# Mutating a minibinder against an FAD-binding FR-type domain-containing protein

The target was an FAD-binding FR-type domain-containing protein from an Actinomycetales bacterium.

Target sequence: MTVAASLAITARAAGFIARTKVMFARPVVEIGGIVHEFNWLTTHRFVMRPGPQRITVYFKRKESTGAHATTTIDVLPGETVHLVATLEGKGRFSLKMRRDRMDPRTADRAV

Starting binder sequence: MKKLTKKQLKLLAEMLKEYYSDEGSSYGYSKEETLQILRNFAADMGEPDVDPEELFNKIMKEAA

This is the structural model for those sequences.
Amino acid sequence: MTVAASLAITARAAGFIARTKVMFARPVVEIGGIVHEFNWLTTHRFVMRPGPQRITVYFKRKESTGAHATTTIDVLPGETVHLVATLEGKGRFSLKMRRDRMDPRTADRAV
Amino acid sequence: MKKLTKKQLKLLAEMLKEYYSDEGSSYGYSKEETLQILRNFAADMGEPDVDPEELFNKIMKEAA
């Protein structure tokens, strides 16, 4: 049985101007063609198949969308990849990825 | 929201002018929808307890 992978995503707008411009919008993430609306500033975790997946982030209003940003992430079975999508004042999402890492060090033990 | 500057209120007023519609539509948002959006906006800005109708009236006064 294949262990599922996860994407943990947080969408934010950098500063008052960007936040005001998307006040009537909701963030959306598309993972492998599946569309998920979510909320600003909270971290949402979505289960996905392991391996390379196309991720598109945008915002959605009633009759329009904007700020599409696309990346491909390769997620191992059982792994959670953290993605922070930041909408800048220019109206573009920047996507920053972090991987879950346990801290391997202890003071007197091998890594 | 007690800390809104005049410039901030003008930006909010521009957004309400564009997207608020008293009756709602496929493009515009009804008053009820707009109040929920303002509650969410205020919560995102660290003021989850703001009265959204008070905020709405303050912004609409600026839009007038």

All structures and binding effects described here were computed, and none was measured.

## Ser26→Asn, Glu33→Gln and Phe41→Asp

Think of these mutations together as a large predicted downgrade to binding from the starting design, the first baseline. The variant could not be placed reliably on the target. Binder loop residue Ser26 had only grazed the target, but in the second helix, Glu33 had formed a salt bridge with target Lys62, and Phe41 had rested against target Phe16, Arg19, Thr20 and Met23. Putting a charge on that largely nonpolar patch was plausibly costly, although the three effects could not be separated.

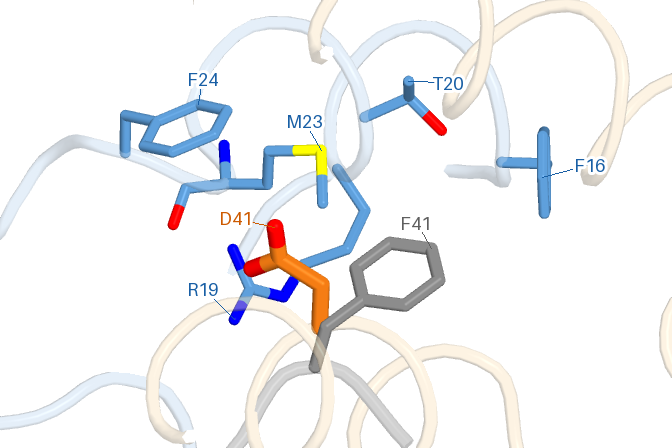
Phe41→Asp near target Phe16, Arg19, Thr20, Met23 and Phe24, overlaid on the earlier pose, with the old side chain gray, the new one orange and target residues blue. Each close-up shows one of several predicted models, with close polar atoms joined by dashes; a bond that most other predictions lack is treated as absent in the text.

## Thr34→Phe

For the Thr34→Phe variant, predicted affinity fell far below the baseline, and no dependable binding arrangement emerged. Thr34, in the binder's second helix, had touched target Phe24. Aromatic rings often pair well, but this space probably could not hold a second one.

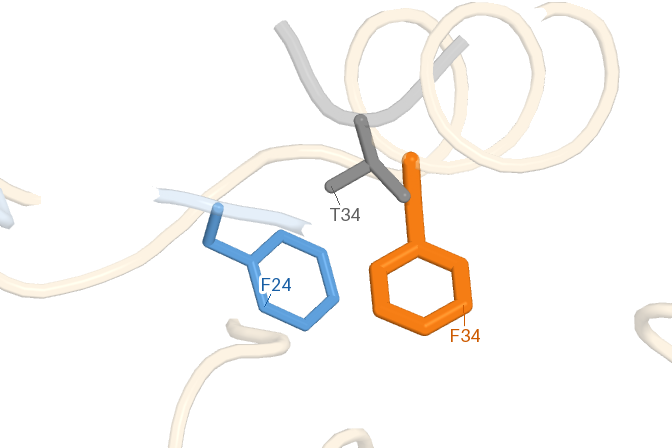
Thr34→Phe beside target Phe24.

## Glu33→Phe

After Glu33→Phe, the binder was predicted to hold the target more loosely than the baseline did. The salt bridge to target Lys62 gave way to a glancing contact with target Phe24. Binder Gly28 also lost its backbone hydrogen bond to Lys62, while binder Leu12 and Met15 lost touch with target Met23. The ring apparently offered too little to replace the charge pairing.

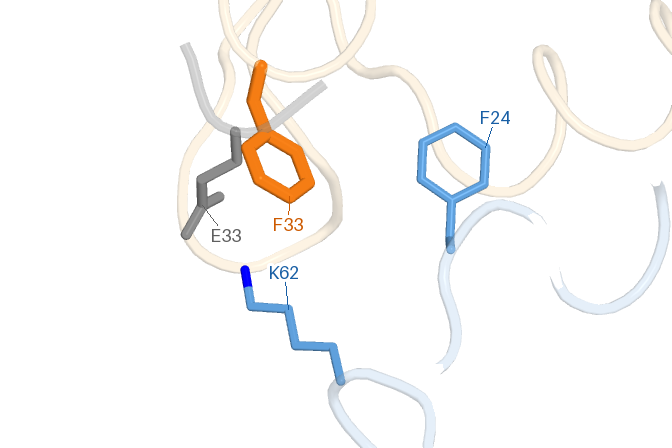
Phe replacing Glu33, with target Phe24 and Lys62.

## Phe41→Ala

Think of Phe41→Ala as a severe downgrade in the prediction, which left the binder's position uncertain. A methyl group could hardly cover the target surface that the ring had spanned, from Phe16 to Met23. This single mutation suggested that losing Phe41 could by itself have accounted for the first variant's result.

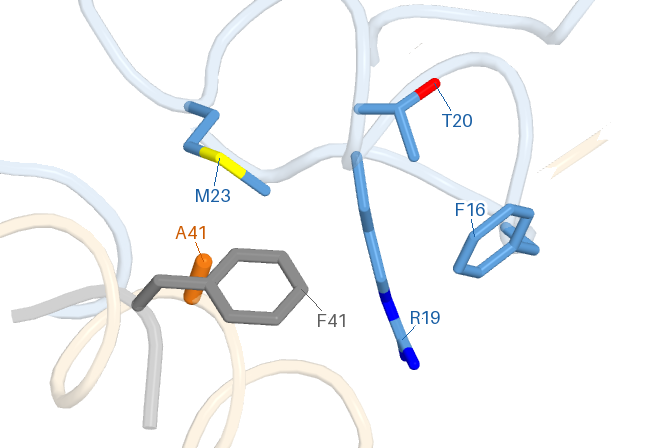
Phe41→Ala facing target Phe16, Arg19, Thr20 and Met23.

## Leu38→Glu

For Leu38→Glu, computed affinity dropped steeply, again without a trustworthy model of the complex. Leu38, in the binder's second helix, had lain against target Met23. Glutamate was a poor match for that greasy side chain, and burying its charge may also have disturbed the binder's own fold.

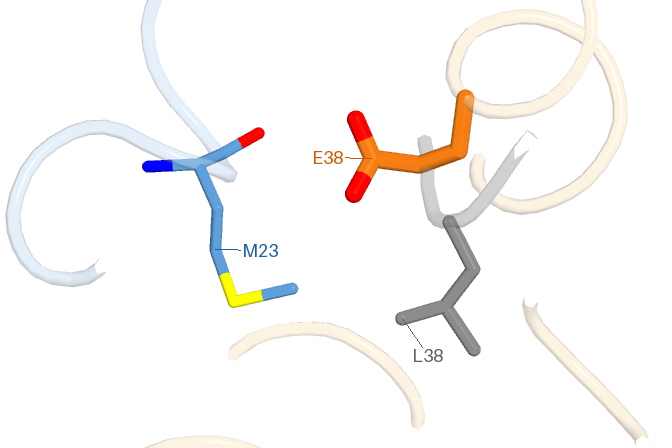
Leu38→Glu near target Met23, superimposed on the earlier pose.

## Tyr19→Phe

After Tyr19→Phe, the modelled grip was about as tight as the baseline's, so the baseline stayed. In the binder's first helix, the new ring still met target Phe24 and Arg61, but without the hydroxyl it made no hydrogen bond to Arg61. That bond seemed dispensable, perhaps because water could satisfy the same groups.

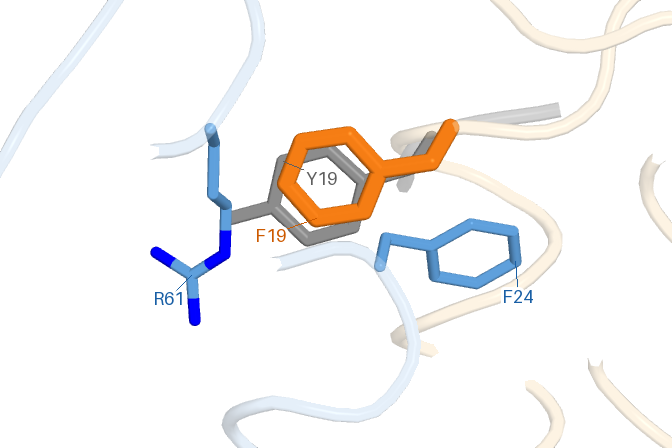
Tyr19→Phe with target Phe24 and Arg61.

## Tyr27→Asp

Think of Tyr27→Asp as neutral for predicted binding; it was not kept. The binder's loop tyrosine had only brushed target Lys62 and Glu63. Aspartate touched Glu63, bringing like charges close. Binder Ser25 lost its backbone hydrogen bond to Lys62, and binder Leu38 its contact with target Met23. These contacts did not explain why the variant fared no worse.

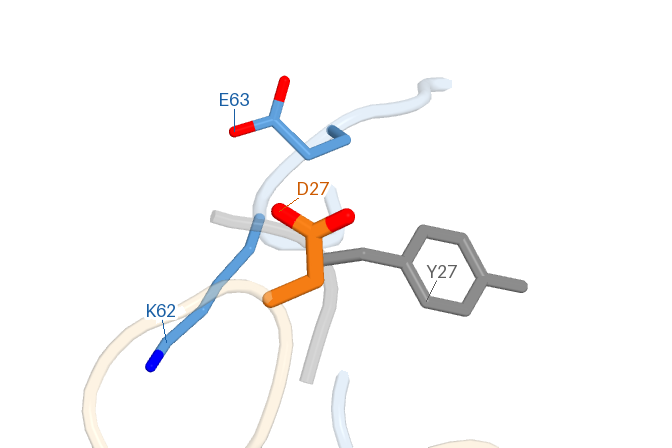
Tyr27→Asp near target Lys62 and Glu63.

## Met15→Thr

For the Met15→Thr variant, predicted affinity stayed level, and the baseline was unchanged. Met15, in the binder's first helix, had reached target Thr20, Lys21, Met23 and Phe24. The shorter threonine kept all but Lys21, suggesting that the extra reach contributed little.

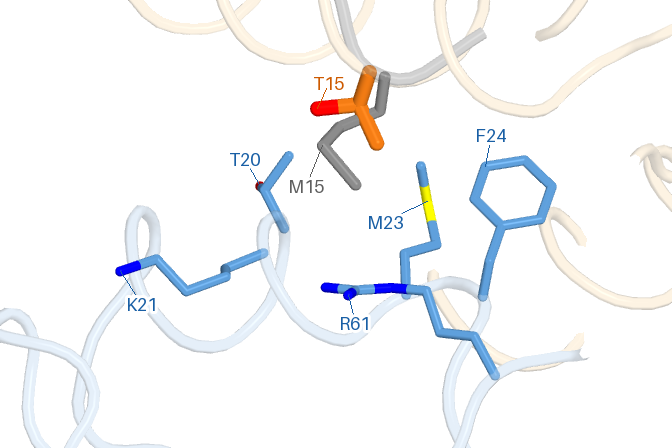
Met15→Thr among target Thr20, Lys21, Met23, Phe24 and Arg61.

## Tyr19→His, Tyr27→His and Ala43→Gly

After these three mutations, the binder was predicted to hold on more tightly, and all were carried into a new baseline. Binder His19 stayed against target Phe24 but lost the tyrosine's interactions with Arg61. In the binder's loop, His27 formed a hydrogen bond to target Glu63, a natural acceptor for an imidazole donor. Position 43, in the second helix, had no consistent target contact before or after, and binder Leu38 lost contact with target Met23. No one mutation could be credited with the gain.

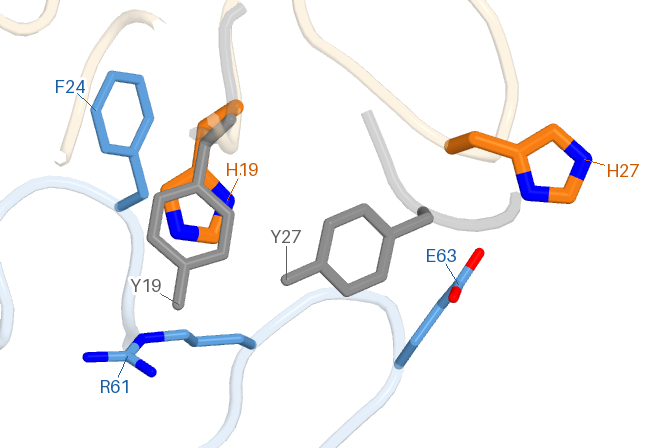
Tyr19→His and Tyr27→His with target Phe24, Arg61 and Glu63.

## Ile37→Ala

Think of Ile37→Ala as a predicted upgrade to binding; it joined the baseline. In the binder's second helix, alanine still touched target Met23 and Phe24. Binder Tyr29 regained a hydrogen bond to the backbone of target Lys62, Glu33 its salt bridge to that lysine, and Leu38 its contact with Met23. Meanwhile, binder Met15 lost target Phe24 and binder Met45 lost target Phe16. The smaller side chain may have let the helix settle more favorably.

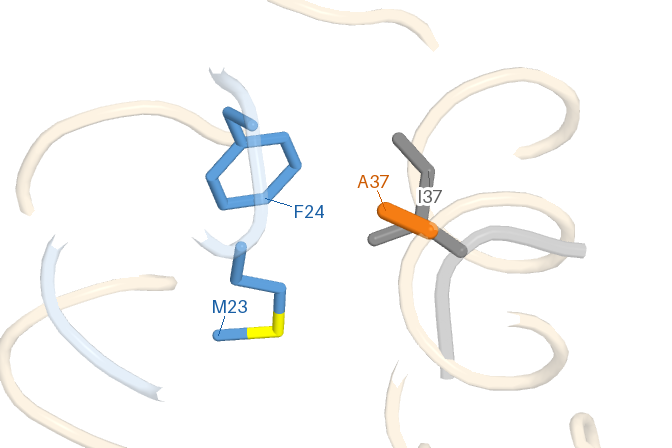
Ile37→Ala against target Met23 and Phe24.

## Leu11→Trp

For Leu11→Trp, computed affinity fell below the baseline. Leu11, in the binder's first helix, had leaned on target Phe16, whereas tryptophan met target Ile17 instead. Binder Met15 recovered its contact with target Phe24, but that evidently did not compensate. Leucine's shape probably fitted beside Phe16 better than the broad ring did.

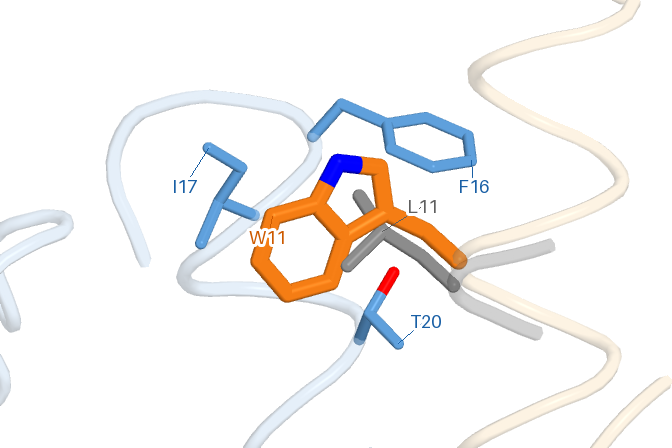
Leu11→Trp near target Phe16, Ile17 and Thr20.

## Ser25→Met, Gly28→Glu and Met45→Asp

After this trio, the binder's predicted hold was far looser than the baseline's, and its placement became unreliable. Binder loop residues Ser25 and Gly28 had made backbone hydrogen bonds to target Lys62, while Met45, in the second helix, had lain against target Arg19. Aspartate could in principle have paired with that arginine, but a reshaped loop or lost nonpolar bulk may have outweighed any attraction. The individual effects remained unresolved.

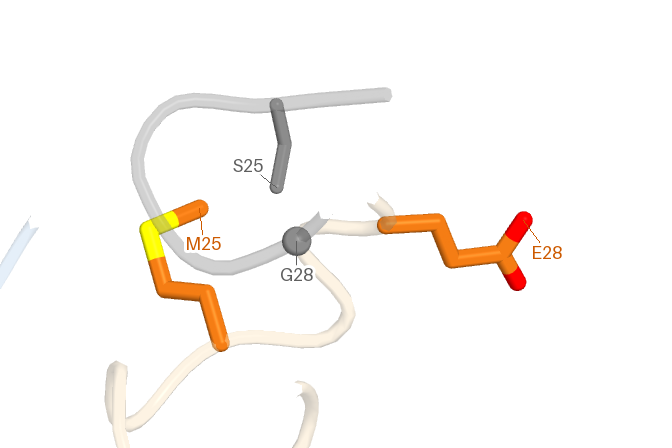
Gly28→Glu and Ser25→Met overlaid on the earlier pose, with no target residue near enough to draw.

## Met15→Phe, Tyr29→Glu and Phe41→Tyr

Think of this combination as a major downgrade to modelled binding, despite several attractive contacts. Binder Phe15 added target Phe24 to methionine's partners, and binder Tyr41 made a hydrogen bond to target Thr20. In the binder's loop, Glu29 formed a salt bridge with target Lys62 but lacked the tyrosine's hydrogen bonds to the backbone of target Phe24 and Lys62. Binder His19 also lost a contact with target Arg61 that was present in the baseline. Removing Tyr29 was one possible cause, but this variant did not isolate it.

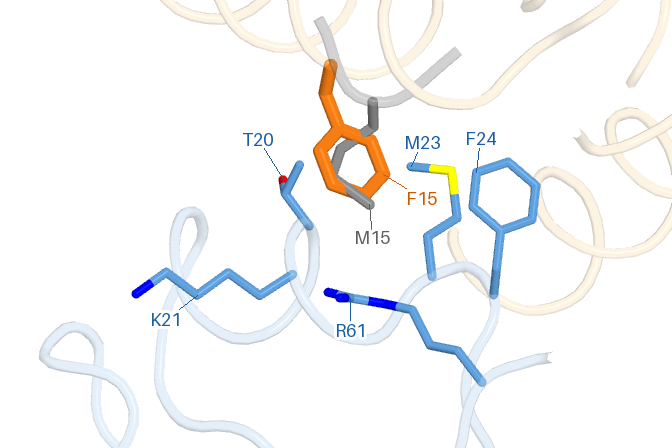
Met15→Phe among target Thr20, Lys21, Met23, Phe24 and Arg61.

## Asp44→Gln

For the Asp44→Gln variant, predicted affinity rose, making it the new baseline. Asp44, in the binder's second helix, had touched target Arg19 and Leu41 and formed a salt bridge with the arginine. Glutamine gave up that bridge but kept both neighbors and reached target Ala13 and Trp40. It hydrogen-bonded to the Ala13 backbone, and a backbone hydrogen bond linked it to Arg19.

Elsewhere, binder Met45 regained target Phe16, while binder Leu4 lost Phe16 and binder Phe41 lost target Met23. Glutamine's longer reach and its amide, which can donate to a backbone carbonyl, probably outweighed the lost charge.

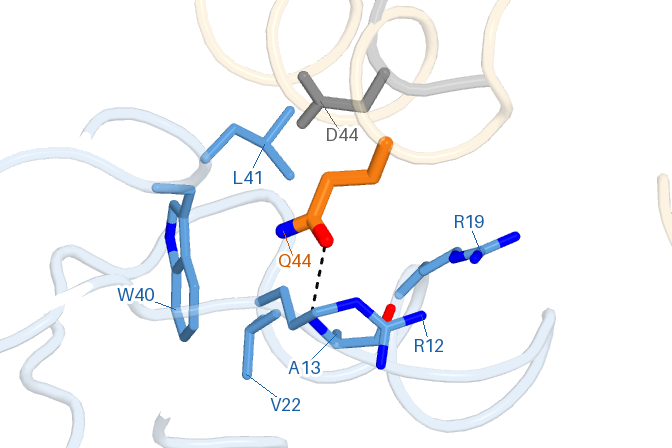
Asp44→Gln with target Arg12, Ala13, Arg19, Val22, Trp40 and Leu41.

## Tyr29→Gln

After Tyr29→Gln, the binder was expected to hold on far more loosely than the baseline did. Its loop tyrosine had lain against target Phe24 and Lys62 and hydrogen-bonded to the Lys62 backbone. Glutamine made no lasting target contact, and binder Ser25, Met15 and His19 lost their links to target Lys62, Lys21 and Arg61, respectively. As with the earlier Glu29 variant, a flexible polar side chain seemed unable to replace a rigid ring bearing a hydroxyl.

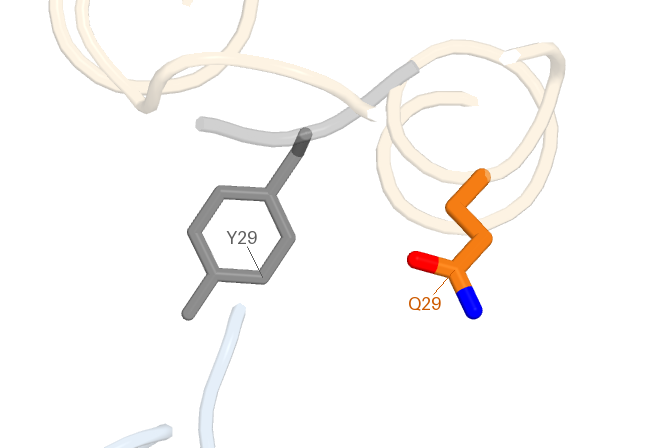
Tyr29→Gln with the old binder overlaid on the new pose and no target residue close enough to show.

## His27→Tyr, Ala37→Ile and Gln44→Glu

Think of these mutations as a steep predicted downgrade. Binder Tyr27 touched target Glu63 without histidine's hydrogen bond. Binder Ile37 still met target Met23 and Phe24, but the binder's Tyr29 hydrogen bond and Leu38 contact that had accompanied Ala37 disappeared. Binder Glu44, unable to donate as glutamine had, lost target Ala13 and Trp40 while keeping its links to Arg19 and Leu41. Undoing the earlier gains at 37 and 44 was a likely explanation, though their shares were unknown.

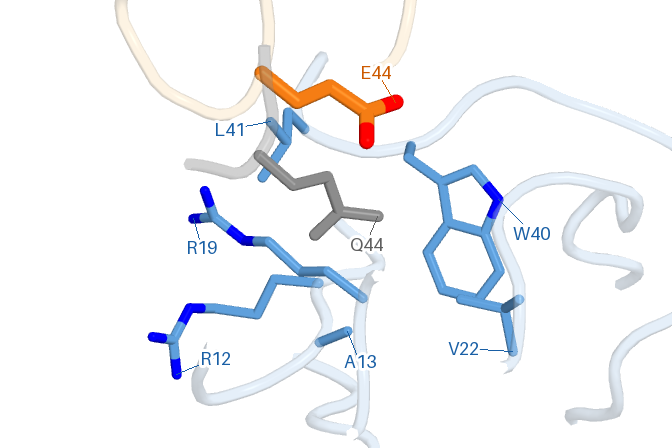
Gln44→Glu with target Arg12, Ala13, Arg19, Val22, Trp40 and Leu41.

## Leu11→His, Gly28→Glu and Gly43→Ala

For this triple variant, computed affinity fell relative to the baseline. Binder His11 kept target Phe16 and added Thr20, binder Glu28 preserved the backbone hydrogen bond to target Lys62, and position 43 still only skimmed target Leu41. However, binder Met15, His19 and Met45 lost target Lys21, Arg61 and Phe16, respectively. A polar ring may have suited the Phe16 surface less well than leucine, but the other mutations could also have contributed.

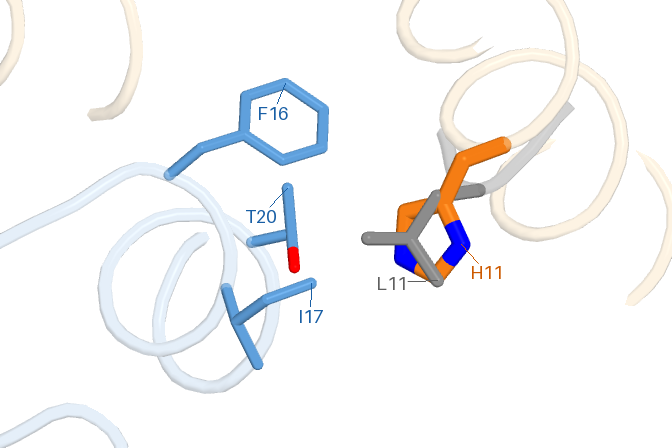
Leu11→His near target Phe16, Ile17 and Thr20.

## His27→Tyr

After His27→Tyr alone, the predicted hold was about as tight as the baseline's, and histidine was retained. The binder's hydrogen bond to target Glu63 gave way to a faint contact at little apparent cost. This matched the earlier tolerance of Asp27 and suggested that position 27 had driven neither the gain in the His19, His27 and Gly43 variant nor the loss in the Tyr27, Ile37 and Glu44 variant.

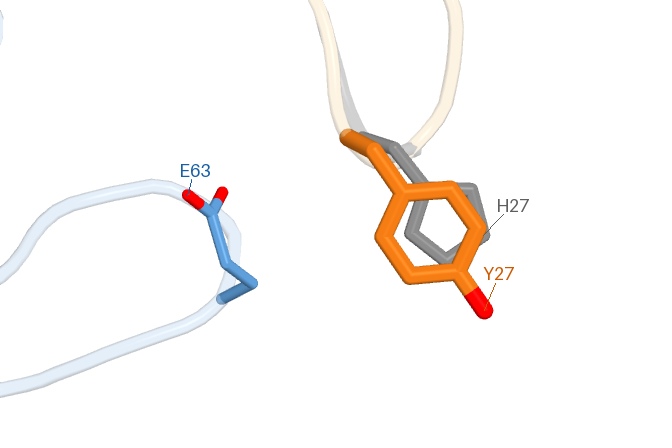
His27→Tyr beside target Glu63.

## The final design and the target's preferences

The best design overall was the Asp44→Gln variant, which also carried Tyr19→His, Tyr27→His, Ala43→Gly and Ile37→Ala. It was predicted to bind far better than the starting design, with a confidently modelled interface.

Final binder sequence: MKKLTKKQLKLLAEMLKEHYSDEGSSHGYSKEETLQALRNFAGQMGEPDVDPEELFNKIMKEAA

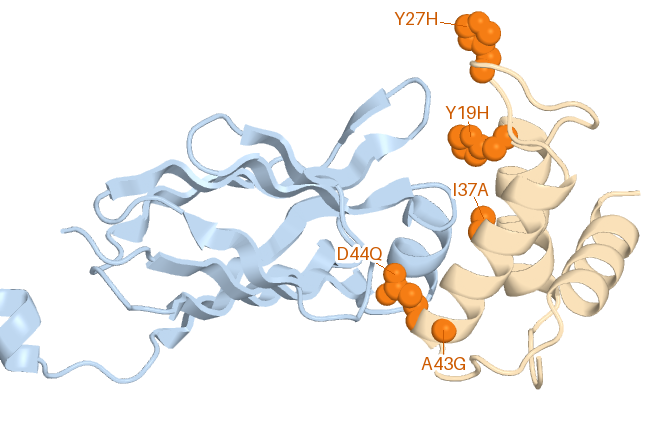
The whole final complex, with the target pale blue, the binder pale orange and side chains differing from the start as orange spheres.

The predictions favored well-fitted, mostly nonpolar cover for target Phe16, Thr20, Met23 and Phe24. On the binder, this meant phenylalanine at 41, leucine at 11 and 38, and compact side chains at 34 and 37, namely threonine and alanine. Near target Lys62, they favored tyrosine at binder position 29 and glutamate at 33. At 44, they preferred a neutral glutamine able to reach the backbone of target Ala13. Binder positions 15, 19 and 27 tolerated some variety, and the hydrogen bonds from the latter two seemed optional.

The predictions argued against stripping the ring from binder position 29 or 41, placing a negative charge at 38, or introducing large aromatic side chains at 11, 33 or 34. Throughout, shape and chemical fit appeared to matter more than added bulk or an extra salt bridge.